# Shaping a minibinder for a Dictyocaulus viviparus protein

The target is an ERAP1-like C-terminal domain-containing protein from Dictyocaulus viviparus, possibly just one domain of it.

Target sequence: MEGGDKFEQLFEEEVMAKCNKDNDVASQCVNIAAPLRPLAYCYGVKKGGQEAFDKVLQFYSIEKVQVEKSYLLKALGCSNDAGTLKSLLLLSLNRTASVIRPQDTSVVFRSVSKNPVGLKFMFSFLMEKARYIMGRFRAIQLLFFFG

Starting minibinder, 73 residues: MEEIRRILGAPFFIMYDDDGEMWLLYITDYGHFVLVNPFSGEIHLEASNGKKYELDANDPDDVKEVDRLVKQN

Co-folded model of the target and the binder:
Amino acid sequence: MEGGDKFEQLFEEEVMAKCNKDNDVASQCVNIAAPLRPLAYCYGVKKGGQEAFDKVLQFYSIEKVQVEKSYLLKALGCSNDAGTLKSLLLLSLNRTASVIRPQDTSVVFRSVSKNPVGLKFMFSFLMEKARYIMGRFRAIQLLFFFG
Amino acid sequence: MEEIRRILGAPFFIMYDDDGEMWLLYITDYGHFVLVNPFSGEIHLEASNGKKYELDANDPDDVKEVDRLVKQN
Repeated sequence: MEGGDKFEQLFEEEVMAKCNKDNDVASQCVNIAAPLRPLAYCYGVKKGGQEAFDKVLQFYSIEKVQVEKSYLLKALGCSNDAGTLKSLLLLSLNRTASVIRPQDTSVVFRSVSKNPVGLKFMFSFLMEKARYIMGRFRAIQLLFFFG
Repeated sequence: MEEIRRILGAPFFIMYDDDGEMWLLYITDYGHFVLVNPFSGEIHLEASNGKKYELDANDPDDVKEVDRLVKQN
């Protein structure tokens, strides 16, 4: 997809090259036009591996502008690495770490479910969670809905 | 069950157990996981802090408890 290459390039140039400090705030540092930011973050995470994921997570964790925080959150679900996506799901449930807000948990699950990489393991992840909650659950079919 | 549907909205997933019973899975705004059997009214809720609740959609006091839980962390 030619559009994805342009967004990946924007992310590399305007985020990874220019906003690389641990305390940079996306809404204050990133020089990408607002309508382009969701795709730039998503393709950046999709193509940029763990380094890009960690950067977007750092941005999310300190971002105070809510629309920007939403862009960053959704971009985390764009990762191409199954281990990273599983860790993201677990992080969204971890209230001790408090990295991901409770109100954002459902967005994380929805974003990962829409990702073909995430969908491959989402069924078994949710079955194990349901089994834990009920102690006897062995679901055999799953349908996804936006809640 | 109608009031529970109003409180929880649309399910996030629909699941079937090994006995063939349907369960609606919800994830609330505070990270609670809710499993509801829409036919029996059985509700299993795990709060984000790990606390578990077994509630009955046919019991008005339990419906109030679900409503209270989904509006707080």

The binder lays its strands across target helices bearing Phe109, Leu126, Lys129, Ile133 and Met134, beside a target strand spanning Gln141 to Phe144. All structures and effects here are computed predictions, which real binding may not follow. Each trial makes one substitution in the working design, the best design so far.

## The helical face and nearby loops

The first trial puts lysine in place of binder Glu46, which forms a salt bridge with target Lys129 and rests against Tyr132 and Ile133. Compared with the starting design, this is predicted to reduce affinity. No reliable pose emerges, but trading a salt bridge for like charges is a plausible cause. Glu46 stays.

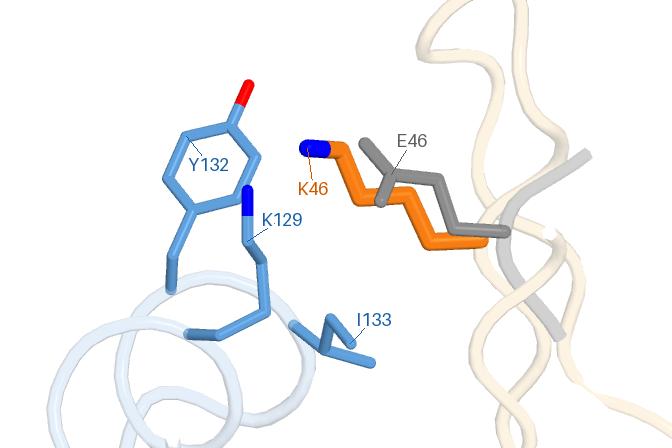
Lysine in place of Glu46, with the old side chain gray, the new one orange, and target Lys129, Tyr132 and Ile133 blue. Each close-up shows one of several predicted models, with close polar atoms joined by dashes; some don't hold up in repeat predictions, and the text doesn't count them.

Next comes asparagine in place of Asp29, a binder loop residue whose backbone hydrogen-bonds to that of target Gln103. The binder is expected to bind about equally well, so Asp29 remains. Asparagine keeps that bond, packs against Gln103 and hydrogen-bonds to target Ser106. A backbone interaction probably cares little which of these similar side chains is present.

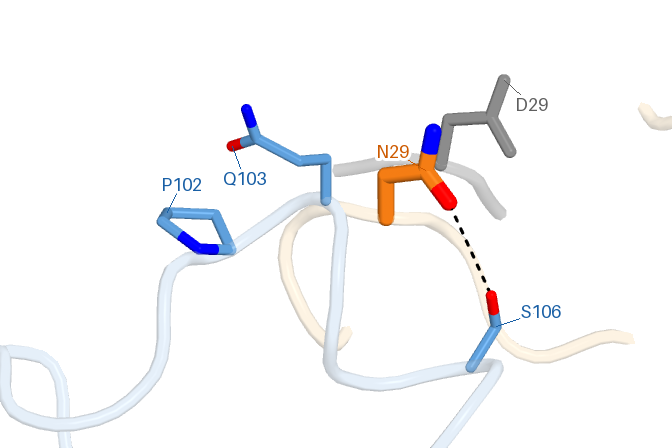
Asparagine in place of Asp29, with target Pro102, Gln103 and Ser106.

Histidine in place of Ala10 alters a binder loop position that grazes target Phe146 and Gly147. Predicted affinity climbs, and His10 joins the working design. The histidine only brushes target Arg110, but binder Phe13, Ile14 and Phe33 gain contacts with target Phe145, Phe146 and Leu126, respectively. The benefit may therefore be indirect.

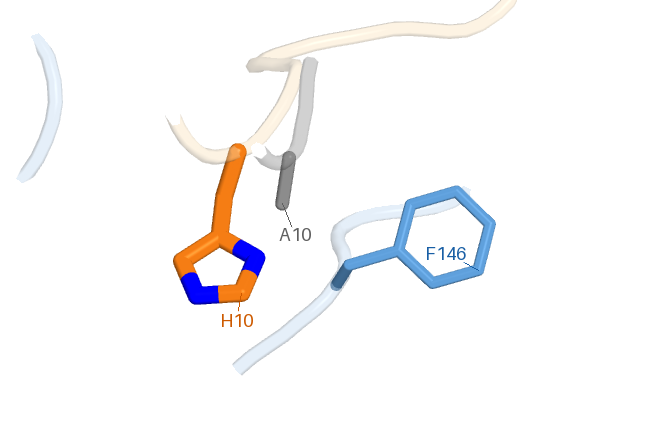
Histidine in place of Ala10, with target Phe146.

## The sheet and its edge

Valine in place of Tyr16 changes a residue of the binder's first strand that lightly touches target Arg138, Ala139 and Ile140. The modelled binder is neither appreciably tighter nor looser, and Tyr16 is retained. Valine meets target Leu143, while backbone hydrogen bonds link it to target Gln141 and binder Ile14 to Leu143. Valine generally suits strands, yet this added pairing brings no clear advantage.

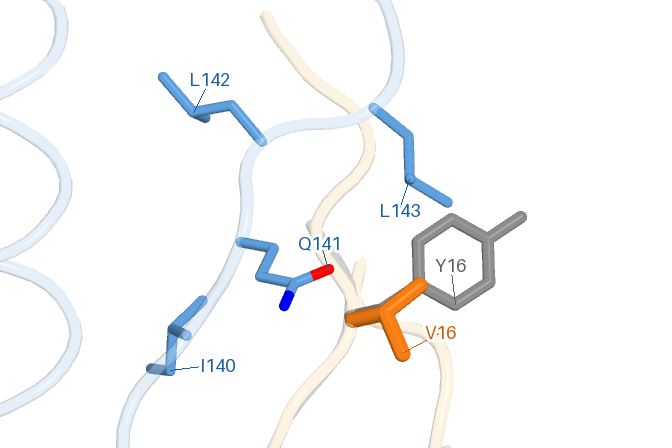
Valine in place of Tyr16, with target Ile140, Gln141, Leu142 and Leu143.

Binder Phe33 nestles among target Leu93, Phe109, Leu126 and Lys129. With valine in its place, the binder is predicted to underperform the working design, which keeps Phe33. Valine touches target Lys129 and Ile133 but misses the leucines and phenylalanine, suggesting that it is too short to fill this hydrophobic patch.

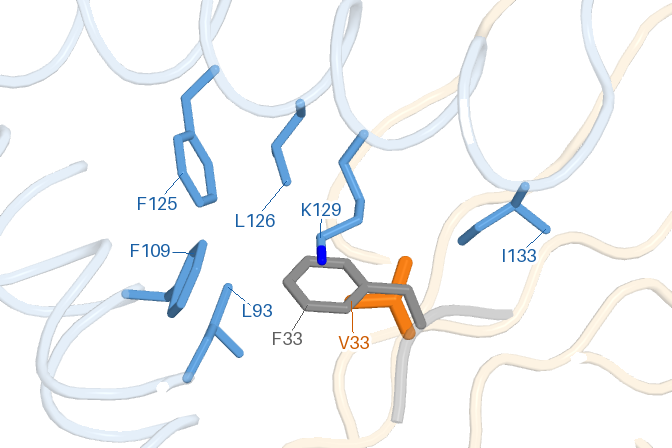
Valine in place of Phe33, with target Leu93, Phe109, Leu126, Lys129 and Ile133.

Tyrosine in place of binder Phe12 adds a hydroxyl to a ring lying against target Phe109 and Arg110. This is predicted to roughly preserve affinity and is not adopted. Tyrosine instead meets target Ser106 and forms a backbone hydrogen bond with Phe146, perhaps exchanging one set of contacts for another of similar worth.

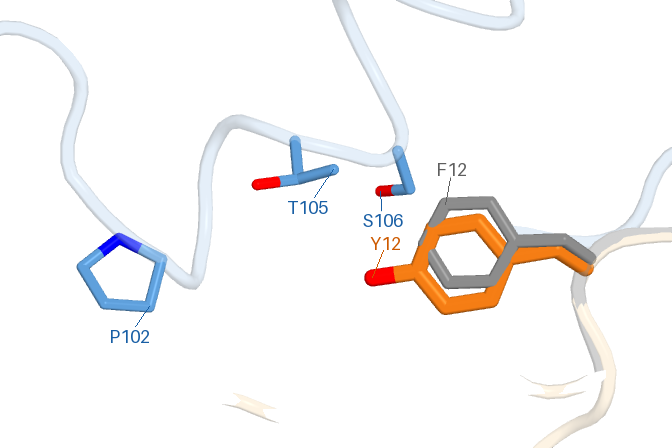
Tyrosine in place of Phe12, with the old binder laid onto the new pose beside target Pro102, Thr105 and Ser106.

Binder Gly31, in the third strand, skims target Leu93, Arg95, Pro102 and Thr105. With tyrosine in its place, computed affinity slips, so glycine stays. The ring packs against those residues and target Ser92, and the tyrosine hydrogen-bonds to the backbone of target Ile100. However, binder Phe13 loses target Phe123 and Phe145, so filling this space may unseat the binder elsewhere.

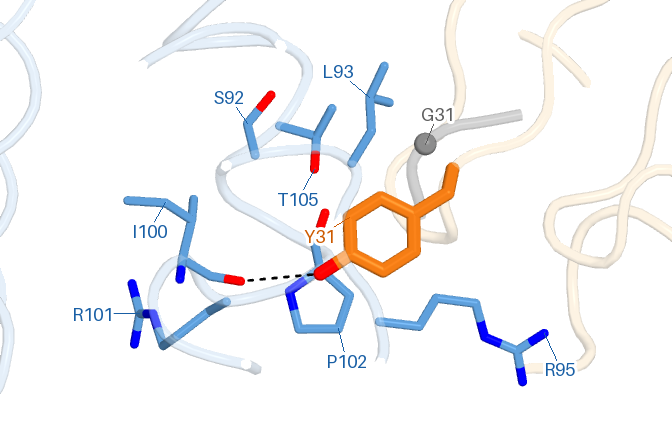
Tyrosine in place of Gly31, with target Ser92, Leu93, Arg95, Ile100, Pro102 and Thr105.

## The flanks at target Phe137 and Pro102

Phenylalanine in place of binder Asp17 changes a first-strand residue that leans on target Phe137. The prediction is a far looser binder, and the substitution is dropped. The variant cannot be placed with confidence, leaving its contacts unknown. A bulky, rigid ring may be hard to accommodate beside this target loop.

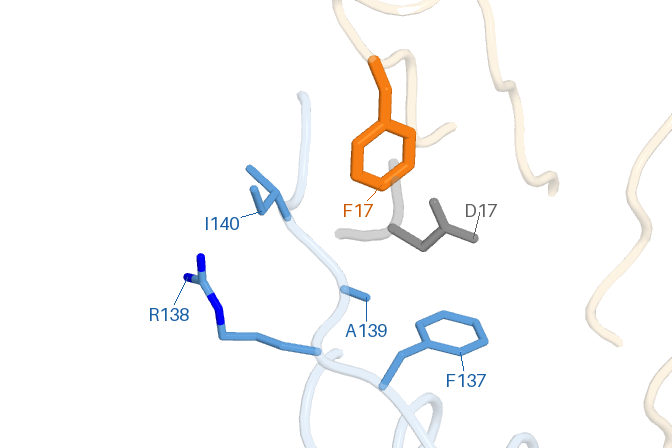
Phenylalanine in place of Asp17, laid onto the earlier design's pose beside target Phe137, Arg138, Ala139 and Ile140.

Binder Tyr30 sits in a loop against target Pro102. With phenylalanine in its place, the binder roughly matches the working design in predicted affinity, and Tyr30 stays. The ring now touches target Gln103, and the hydroxyl appears to contribute little.

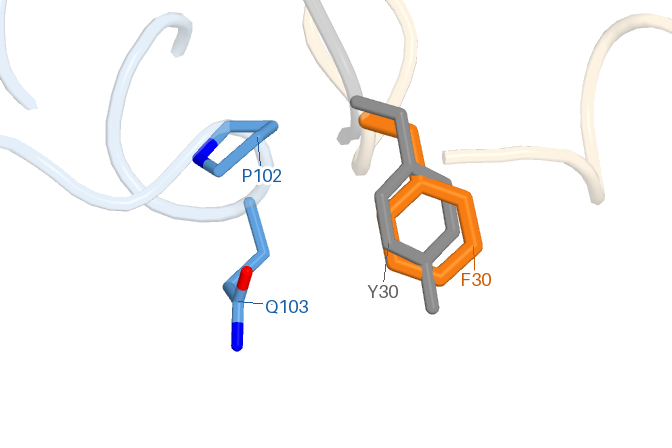
Phenylalanine in place of Tyr30, with target Pro102 and Gln103.

Methionine in place of binder Asp17 revisits the contact with target Phe137. Affinity is predicted to hold about level, so aspartate remains. Methionine reaches target Arg138 and Ile140, with contacts both gained and lost elsewhere. The negative charge thus seems dispensable, and a flexible chain may fit where phenylalanine's ring does not.

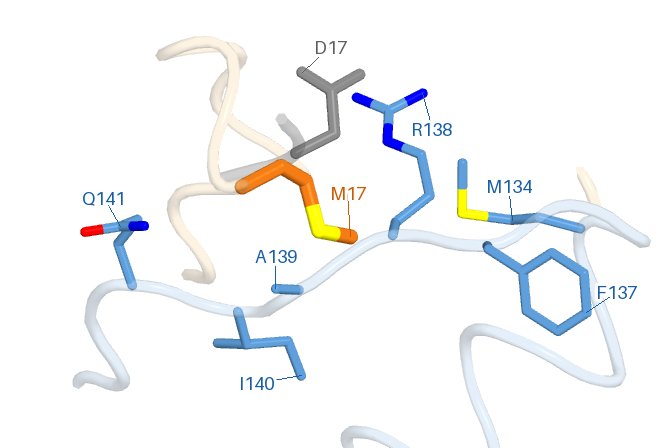
Methionine in place of Asp17, with target Met134 and Phe137 through Gln141.

## Around target Leu126 and Ile133

Binder Leu25 extends from the second strand to target Leu126. If serine takes its place, the binder is expected to bind far worse, so leucine is kept. There is no dependable pose to inspect. A small polar side chain probably leaves a gap in the hydrophobic center of the interface.

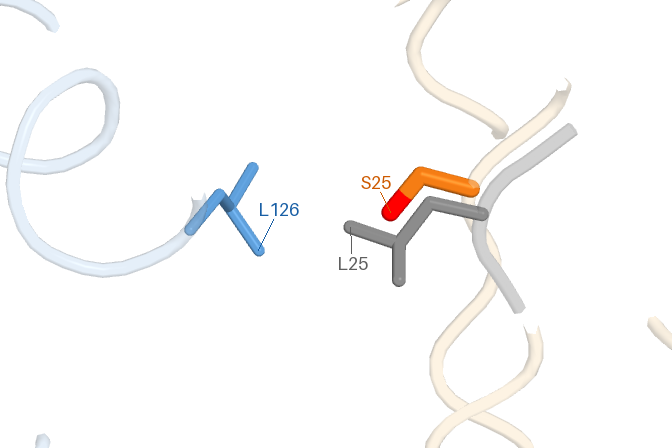
Serine in place of Leu25, with target Leu126.

Binder Lys52 lies along target Tyr132 and Ile133 and hydrogen-bonds to the Tyr132 backbone. Where phenylalanine takes its place, predicted affinity falls, and Lys52 stays. The ring keeps both neighbors and adds target Arg136 and Phe137, while binder Glu46 loses touch with Tyr132. The extra packing apparently cannot make up for a hydrogen bond that the ring is unable to donate.

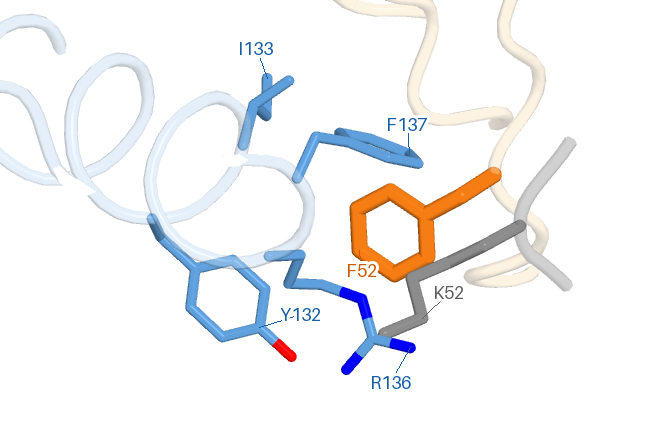
Phenylalanine in place of Lys52, with target Tyr132, Ile133, Arg136 and Phe137.

Tyrosine in place of binder Met15 changes a side chain touching target Leu126, Met127 and Ala130. This is predicted to make a looser binder and is set aside. Tyrosine retains Ala130 and reaches target Ala139 but loses Leu126 and Met127. Flexible methionine likely follows the helix surface better than a stiff ring.

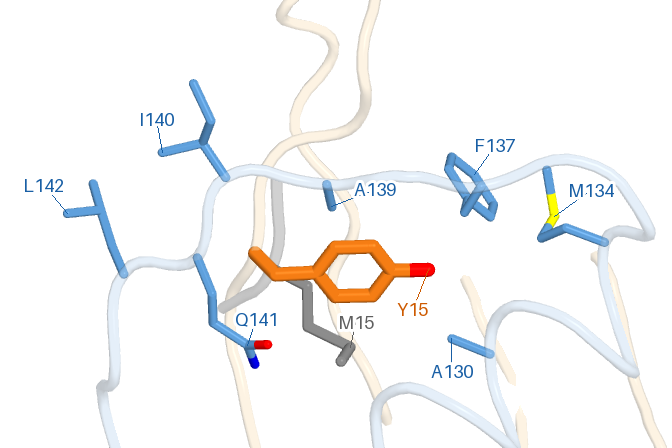
Tyrosine in place of Met15, with target Ala130, Met134, Phe137 and Ala139 through Leu142.

## The binder's outer strands

Arginine in place of binder Glu54 reverses a charge in the fifth strand, at a position with no consistent target contact. The variant is predicted to outperform the working design and replaces it. Arginine makes no lasting contact either, although binder Phe12 gains target Leu126. The contacts do not readily explain this result.

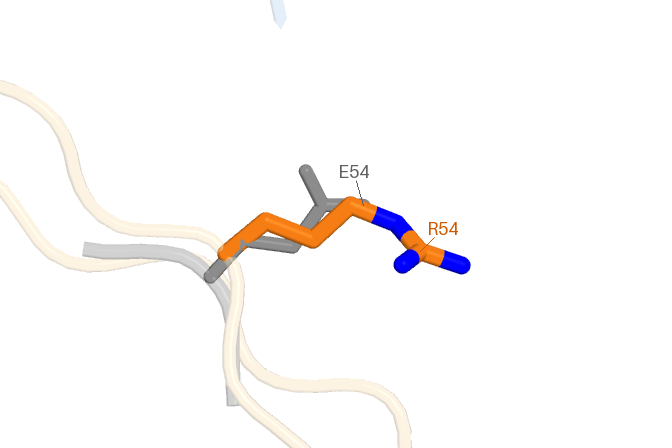
Arginine in place of Glu54, with no target residue near enough to draw.

Leucine in place of binder Phe13 shrinks a side chain surrounded by target Phe123, Leu126, Leu143, Phe144 and Phe145. This is predicted to enhance affinity, and Leu13 is carried forward. Leucine contacts target Leu126, Leu142 and Phe144. Binder Met15 gains target Leu126 and Ile140, and binder Asp18 hydrogen-bonds to the backbone of target Ala139. The smaller side chain may let the first strand settle more snugly.

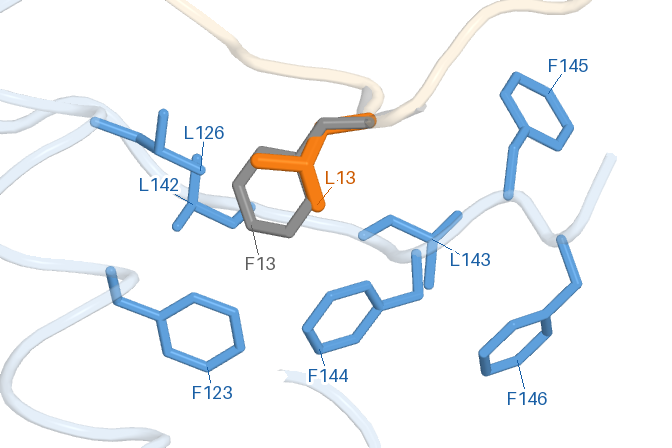
Leucine in place of Phe13, with target Phe123, Leu126 and Leu142 through Phe146.

Binder His44, in the fourth strand, rests on target Met134. With tyrosine in its place, the binder is expected to bind about as well as before, so His44 remains. Tyrosine touches target Ile133 as well as Met134, and either ring seems adequate here.

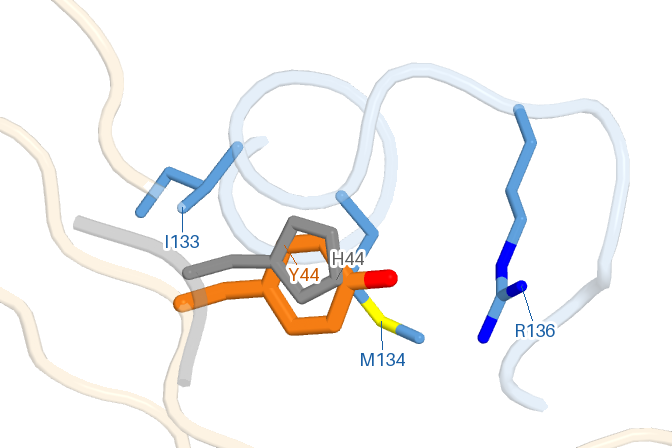
Tyrosine in place of His44, with target Ile133, Met134 and Arg136.

## The whole interface

The best design carries histidine in place of Ala10, leucine in place of Phe13 and arginine in place of Glu54. It is predicted to bind far better than the starting design, with moderate confidence in the modelled interface.

Final sequence: MEEIRRILGHPFLIMYDDDGEMWLLYITDYGHFVLVNPFSGEIHLEASNGKKYRLDANDPDDVKEVDRLVKQN

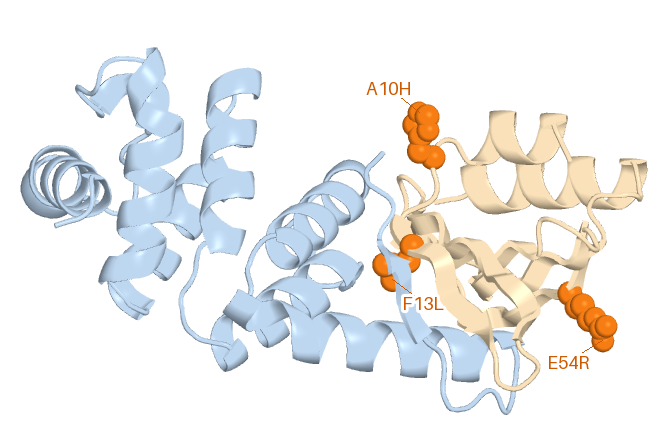
The final complex, with the target pale blue, the binder pale orange and the side chains that differ from the start as orange spheres.

The predictions favor a hydrophobic sheet face over the target's helices. On the binder, that means leucine at 25, a large ring at 33, flexible methionine at 15 and leucine rather than phenylalanine at 13, all converging with Phe12 on target Leu126. Binder Trp23 and Leu35, both untested, cover target Met134, while the backbones of binder Ile14 and Tyr16 pair with the target's strand.

At the rim, the predictions favor an acid at binder position 46 facing target Lys129, and a hydrogen-bond donor at 52 for the backbone of target Tyr132. Binder His10 and Arg54 are also preferred, for less certain reasons. The substitutions to avoid are lysine at 46, small side chains at 25 or 33, and aromatic rings at 15, 17, 31 or 52, even where a ring touches more of the target.